The binder covers a surface of the Cupin 2 conserved barrel domain protein, a bacterial target, that spans several β-strands, a short helix and the neighbouring loops. The binder is a 94-residue minibinder that meets this surface mainly through its first two helices and the loop between them. All structures and binding outcomes described here are computational estimates, and none has been measured.

Target sequence: MKGMKKILFALCASLSLISCAKNESQKGEIKLENKTSVQATDINGYAKKSMFAVGKPNEAFSKYFSGDSYLEVLNNSSAFVANVTFEPGCRNNWHIHHTEAQILIGVGGRGWVQIEGEAAKPLNAGEVVCIEPGVRHWHGAVKDSWFSHLSITVPKDDGSGKSGTDWLEAVSDEAYGKLD

Starting binder sequence: SELEAAIAYIDWAINNGLPARDAAALLQRLLDQARAAGDADALYEIRDFIRSMIRNPKSEDHRREARRLLRIANRYIREVERAERASGGRPRRR

Backbone model:
Amino acid sequence: MKGMKKILFALCASLSLISCAKNESQKGEIKLENKTSVQATDINGYAKKSMFAVGKPNEAFSKYFSGDSYLEVLNNSSAFVANVTFEPGCRNNWHIHHTEAQILIGVGGRGWVQIEGEAAKPLNAGEVVCIEPGVRHWHGAVKDSWFSHLSITVPKDDGSGKSGTDWLEAVSDEAYGKLD
Amino acid sequence: SELEAAIAYIDWAINNGLPARDAAALLQRLLDQARAAGDADALYEIRDFIRSMIRNPKSEDHRREARRLLRIANRYIREVERAERASGGRPRRR
């Protein structure tokens, strides 16, 4: 009786949520927690808390990052997908992709993303941003949390005639330190 | 395998902003490791990936580096296979 009622009401609740229209916000609206910092002494400690495998040191890109990052390739067929993990304070340099769009999906801890000309914005678990080709940007962890995001890369030309990625200046400790 | 994982990482990296010279350095490291191990199968697998970079390059610079690496891969394969033939030709003691 109890198990059947729960299942039936859950299905009905999902259907009736559309009809309810939430014309009056429920008090204490249900909010998914997406601002939880993640602490760990090292990558092995973080990995125990990670939804996706953290992989190995992101060695090839180390000269384009401030701090240490890790990468697990999840898929290279049809679309390039990886889980990218940043230690606290780790971020990449400003950069521009000319021949791909990049979708970033926060999946653990707390992070930043910044598009040139805009203020840095949170990229926490459950948050999604698409960086169009030709857009100057950076992303990484907040100062006091580990951070992971999925990276989904789709071929898309910015029309510039350039190919690949322009790696630009680092995000200085001074600029980064002003973020809260 | 570890080689398959390394190739997958390099493939992802090329398509996520790794410059041609940096990609070439990683592939050279794999070639050198396979050569040192005398592992012709690994050399063939790395060469297959290099050939794919030539067929569908991320940029002209990547294609140029891949063409250079192809010559190196072919040289290493010949070297390893020559050493295998010399070893396999030794008579057995009775």

In the starting model, the binder's first helix lays Ala8, Tyr9, Trp12 and Ala13 against a largely hydrophobic patch that includes the target's Phe61, Leu71, Val73 and Phe80. The following loop reaches the target's Tyr64 and Trp167, and the second helix faces its Glu59 and Lys63. Each variant is made from the running best, initially this design, and compared with it.

With Asp22 to Ile introduced in the binder's second helix, predicted affinity falls sharply. Asp22 forms a salt bridge with the target's Lys63 and a hydrogen bond with Tyr64. Isoleucine can make neither, which probably explains why the variant has no reliable bound arrangement. The starting design stays.

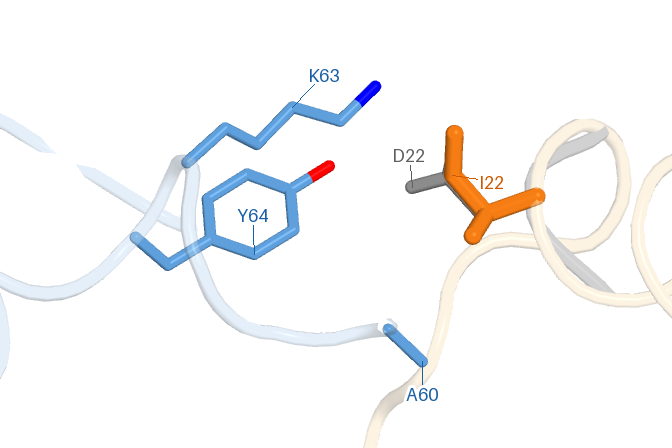
Asp22 to Ile near the target's Ala60, Lys63 and Tyr64, with the old side chain gray, the new one orange and target residues blue. Only one of the repeated predictions is pictured each time, with dashes for its possible hydrogen bonds; the text follows the consensus of the predictions, so the two can differ.

Ala6 to Phe and Ala8 to Thr, both in the first helix, make the modelled binder stickier toward the target. Position 6 has no consistent target contact before or after. Thr8 keeps the packing on the target's Val73 and adds a backbone hydrogen bond to Asn76. Elsewhere, the binder's Asp11 gains a hydrogen bond to Asn76 and its Leu26 settles against Ala60. The binder may be seated more snugly, though neither mutation can be credited alone. Both are carried forward.

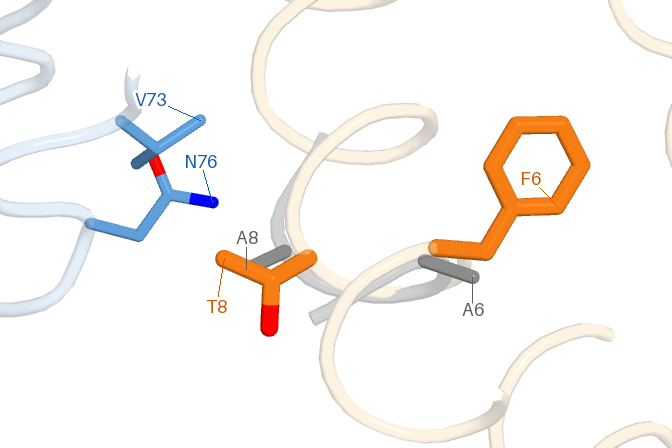
Ala8 to Thr and Ala6 to Phe, shown with the target's Val73 and Asn76.

Combining Asn16 to Gln, Gly17 to Gln and Pro19 to Leu is predicted to hurt binding badly. In the running best, Asn16 ends the first helix and only grazes the target. In the loop, the Gly17 backbone hydrogen-bonds to the target's Trp167, and Pro19 rests against Tyr64 and Trp167. Glycine and proline have unusual backbone preferences, so replacing both may distort the turn. The variant cannot be placed with confidence and is dropped.

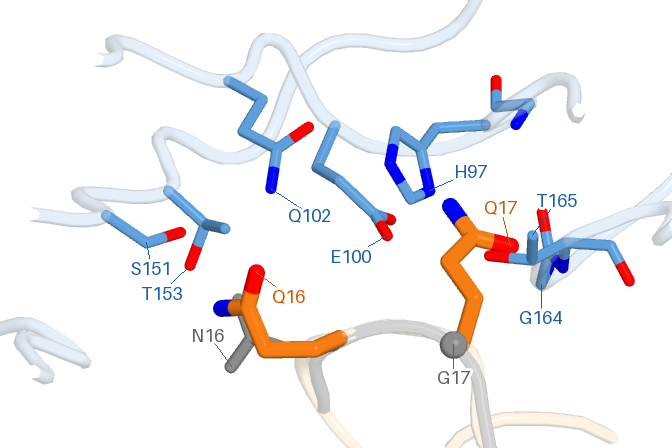
Asn16 to Gln and Gly17 to Gln, with target residues including His97, Glu100, Thr153 and Thr165.

For Asn16 to Leu alone, computed affinity is far down. Asn16 sits lightly between the target's aromatic Phe61 and Phe80 and polar residues such as His97, Glu100 and Thr153. Leucine packs against Phe61, Leu71 and Phe80, but the binder shifts. Its Thr8 loses Val73 and Asn76, and its Tyr9 no longer packs on the target's Asn58, while its Leu3, Leu30 and Gln33 pick up the target's Phe9. The added hydrophobic contact seems to come at the cost of the original seating, and Asn16 is retained.

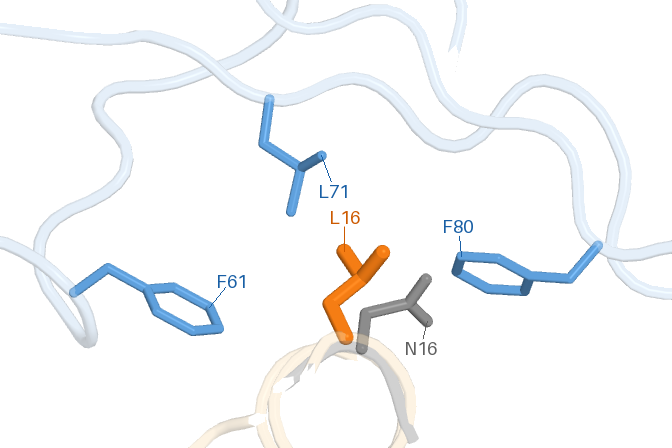
Asn16 to Leu with the target's Phe61, Leu71 and Phe80.

The variant carrying Asp11 to Asn, Trp12 to Tyr and Pro19 to Ser is expected to bind much less strongly than the running best. Asp11 hydrogen-bonds to the target's Asn76, and Trp12 spreads over Phe61, Leu71, Val73, Asn76, Phe80 and Ala82. Tyrosine would bring a hydroxyl into this mostly nonpolar site, and serine lacks the ring that Pro19 sets against Tyr64 and Trp167. Either could account for the absence of a dependable model, and the set is discarded.

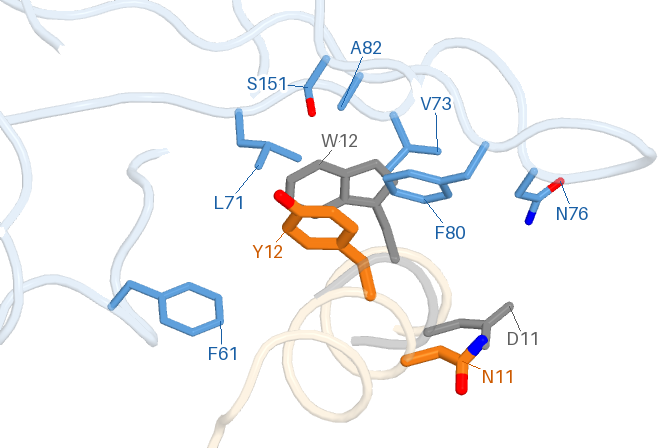
Trp12 to Tyr and Asp11 to Asn, with target residues including Phe61, Leu71, Val73, Asn76 and Phe80.

With Gly17 to Val and Asp22 to Glu, predicted affinity drops steeply. Branched valine may be a poor fit for the turn that presents the Gly17 backbone to the target's Trp167. Glutamate keeps the charge of Asp22, but its extra length could misalign it with Lys63 and Tyr64. No clear binding mode emerges to separate these possibilities, and neither mutation is kept.

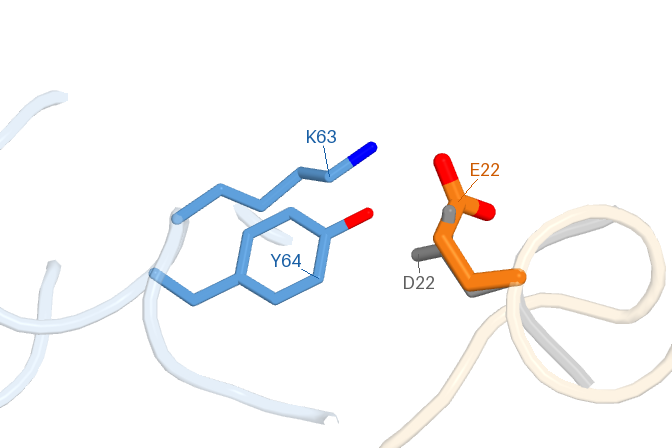
Asp22 to Glu beside the target's Lys63 and Tyr64.

Ala13 to Gln, Asn15 to Arg and Leu26 to Gln together leave the binder far less sticky in the prediction. The original residues pack on the target's Phe61, Phe80 and Ala60, respectively. All the replacements are long and polar, plausibly a poor match for these nonpolar partners. The variant's placement is uncertain, and the running best is unchanged.

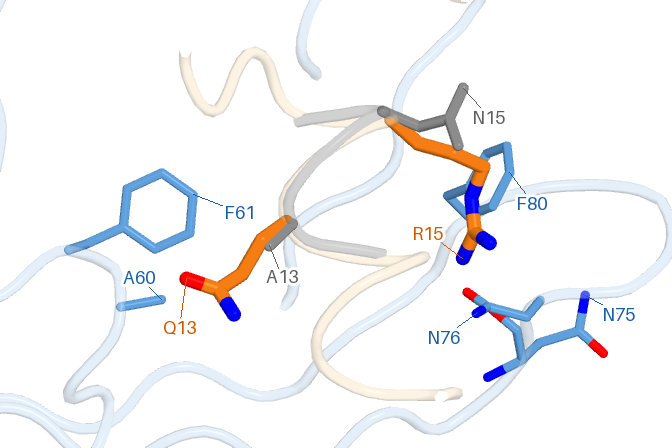
Asn15 to Arg and Ala13 to Gln, with target residues including Ala60, Phe61 and Phe80.

Ala13 to Phe on its own is predicted to damage binding severely. The Ala13 methyl group lies against the target's Phe61, whereas the variant finds no credible fit. A second aromatic ring might seem a natural partner for Phe61, but there is probably no room for one. Alanine stays.

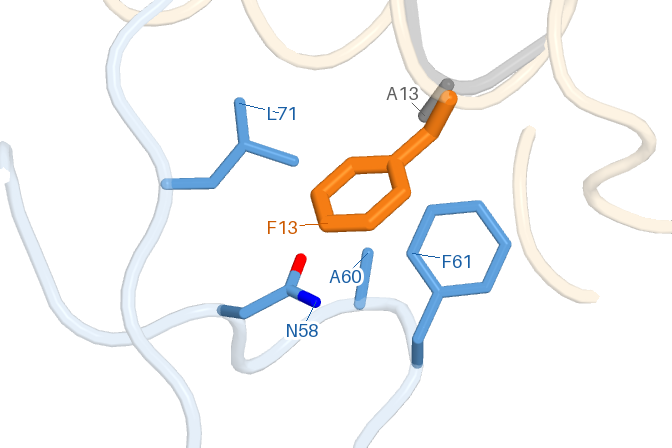
Ala13 to Phe among the target's Asn58, Ala60, Phe61 and Leu71.

For Ala13 to Met, computed affinity is again far down. Methionine is hydrophobic and more flexible than phenylalanine, yet no trustworthy complex forms to replace the alanine contact with the target's Phe61. This points to size as the limit, and the mutation is dropped.

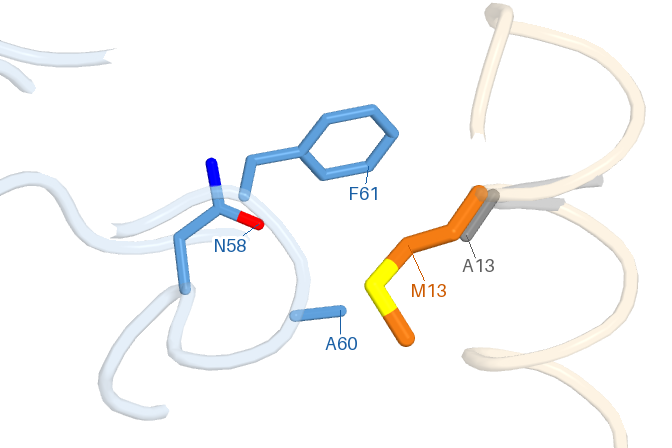
Ala13 to Met with the target's Asn58, Ala60 and Phe61.

The Leu18 to Ala variant is expected to bind far more weakly than the running best. From the binder's loop, Leu18 covers the target's Ala60 and Phe61. Alanine is likely too short to reach them, and the model no longer settles on the target. Leucine is retained.

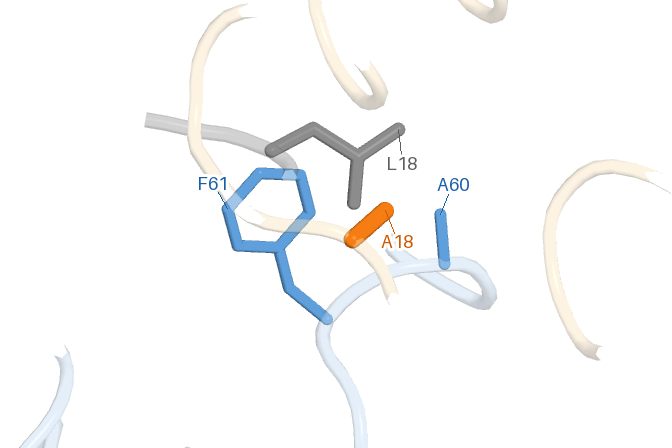
Leu18 to Ala opposite the target's Ala60 and Phe61.

With Ala13 to Val and Pro19 to Ala introduced, predicted affinity declines heavily. Valine adds branching beside the target's Phe61, while alanine removes the ring that contacts Tyr64 and Trp167. The bound arrangement is unresolved, so crowding and lost packing both remain possible causes. Neither mutation is carried forward.

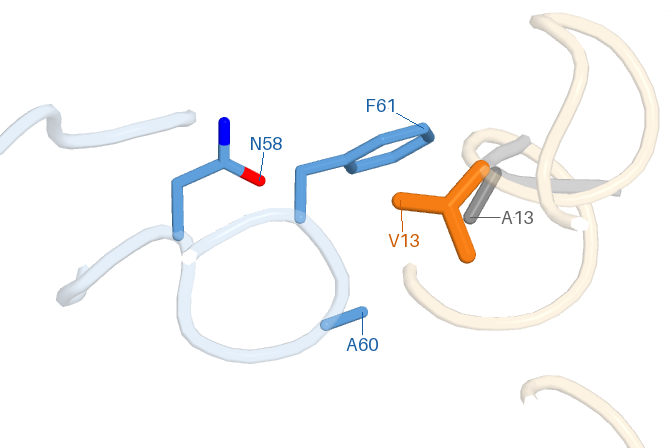
Ala13 to Val near the target's Asn58, Ala60 and Phe61.

Leu18 to Lys makes the modelled binder much less sticky, with no convincing placement. Lysine has the length that alanine lacks, but it brings a charge to the target's nonpolar Ala60 and Phe61. Together, the two substitutions suggest that position 18 needs both bulk and hydrophobicity. Leu18 stays.

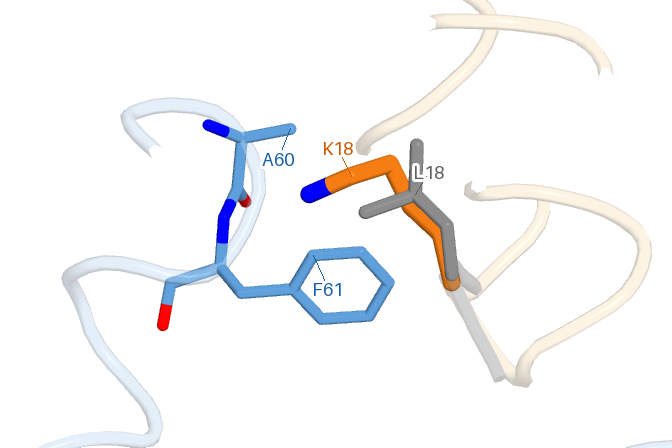
Leu18 to Lys with the target's Ala60 and Phe61.

Pro19 to Ala by itself is predicted to hurt binding greatly, leaving no well-defined complex. Proline probably both stiffens the loop and supplies a compact surface for the target's Tyr64 and Trp167. Its loss could also be enough to explain the earlier combinations that replace it, so those say little about their other mutations. Proline is kept.

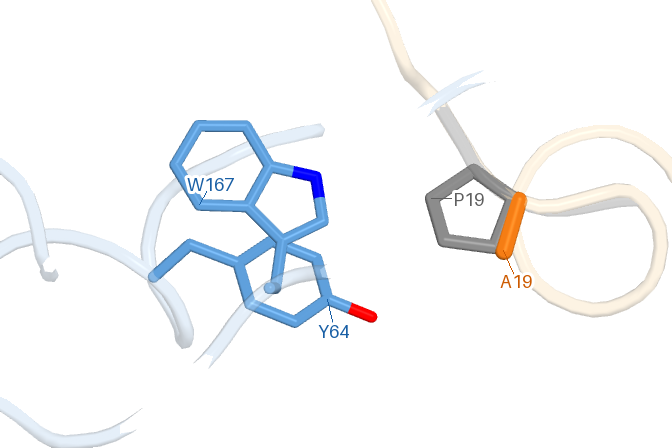
Pro19 to Ala against the target's Tyr64 and Trp167.

For Leu26 to Tyr in the second helix, computed affinity is up. Leucine packs on the target's Ala60, whereas tyrosine lies against Glu59. A ring with a polar tip plausibly suits the nonpolar stem and charged end of glutamate. The binder's Phe6 now packs on the target's Lys56 and its Asp22 adds packing on Lys63, although Asp11 loses its hydrogen bond to Asn76. This variant becomes the running best.

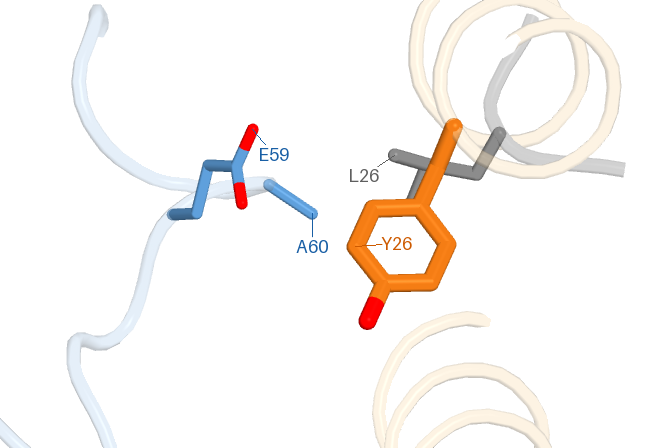
Leu26 to Tyr with the target's Glu59 and Ala60.

Ala13 to Met, now made alongside Tyr26, is expected to bind much less strongly than the running best. Ala13 still packs on the target's Phe61, and methionine again yields no reliable model. The change in the second helix apparently opens no extra room here, so alanine remains.

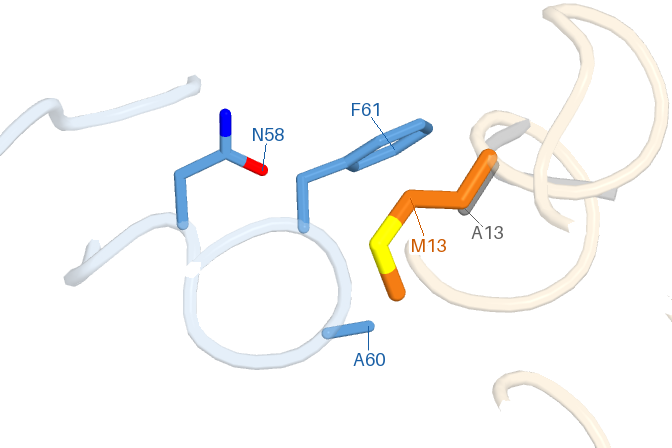
Ala13 to Met beside the target's Asn58, Ala60 and Phe61.

With Asp11 to Asn, Trp12 to Phe and Ser59 to Thr introduced, predicted affinity rises. Like the aspartate, Asn11 only brushes the target's Asn76, and it also grazes Phe80. Phe12 gives up Phe61 and Asn76, keeps Leu71, Val73, Phe80 and Ala82, and adds Val81. In a later binder loop, Thr59 turns a slight contact with the target's Ser163 into packing, and the binder's Asn16 now packs on Thr153. A smaller, wholly nonpolar ring may sit better on the strands, but no mutation is isolated. The result also suggests that Asn11 is not the cause of the earlier decline with Tyr12 and Ser19. All three mutations are carried forward.

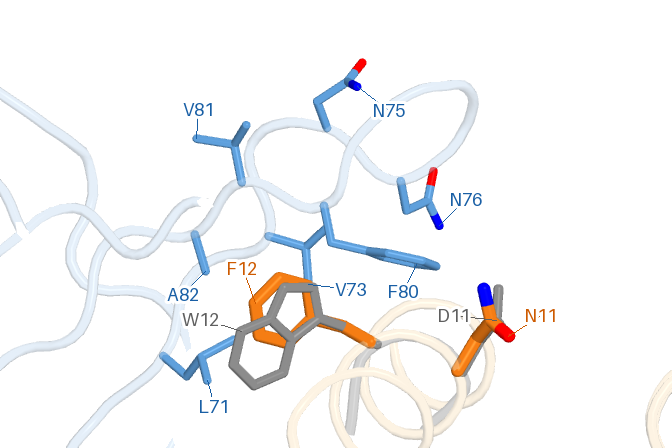
Trp12 to Phe and Asp11 to Asn, with target residues including Leu71, Val73, Asn76, Phe80, Val81 and Ala82.

Ala5 to Gly, Tyr9 to Leu and Ala13 to Asn render the modelled binder far less sticky. Ala5 only skims the target's Lys56, but glycine may loosen the helix. Tyr9 packs on Asn58, Ala60 and Leu71 and hydrogen-bonds to Asn58 and the backbone of Glu59 and Ala60, bonds that a leucine side chain cannot make. Asparagine also enlarges position 13 beside Phe61. Any of these may explain why the variant cannot be positioned reliably, and it is dropped.

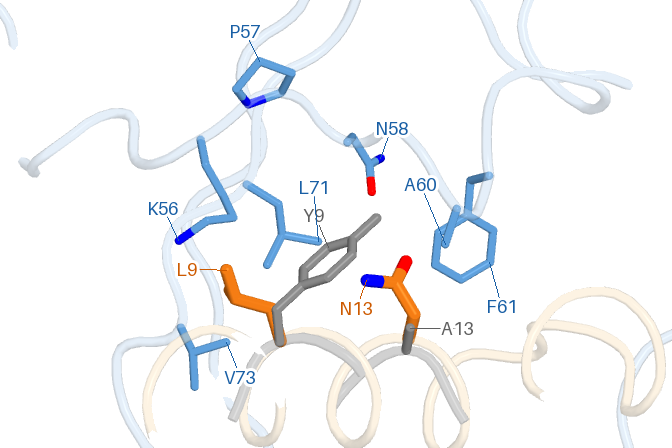
Tyr9 to Leu and Ala13 to Asn, with target residues including Asn58, Ala60, Phe61 and Leu71.

The best design overall carries Ala6 to Phe, Ala8 to Thr, Asp11 to Asn, Trp12 to Phe, Leu26 to Tyr and Ser59 to Thr. Its interface is modelled with confidence, and it is predicted to bind far better than the starting design.

Final binder sequence: SELEAFITYINFAINNGLPARDAAAYLQRLLDQARAAGDADALYEIRDFIRSMIRNPKTEDHRREARRLLRIANRYIREVERAERASGGRPRRR

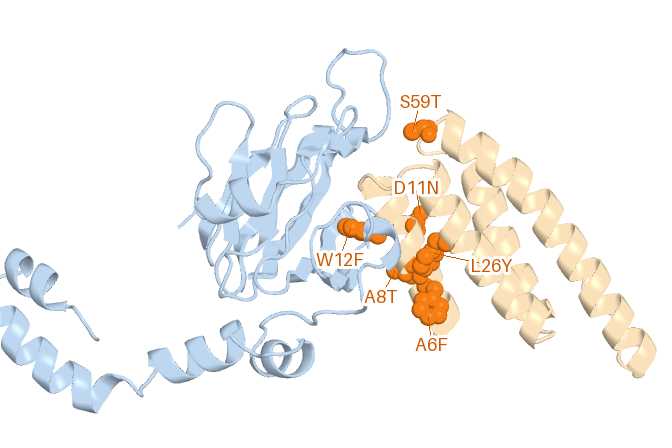
The final complex, with the target pale blue, the binder pale orange and side chains that differ from the start as orange spheres.

Against this target, the predictions favor a first helix with a nonpolar aromatic ring at position 12 for the strands around Leu71, Val73 and Phe80, and tyrosine at 9 for packing and hydrogen bonding around Asn58. Position 13 is best left as alanine against the target's Phe61, and 16 as asparagine, which in the final model hydrogen-bonds to Thr153. In the loop, they favor glycine at 17, leucine at 18 and proline at 19, which together engage the target's Ala60, Phe61, Tyr64 and Trp167. The second helix is best served by aspartate at 22 for Lys63 and Tyr64, and tyrosine at 26 for Glu59. The binder's Arg29 and Lys58 form salt bridges with the target's Glu59 and Glu100, though neither is varied here. The changes to avoid are added bulk at 13, leucine at 16, a short or charged side chain at 18, loss of the proline at 19 and a hydrophobic replacement at 22.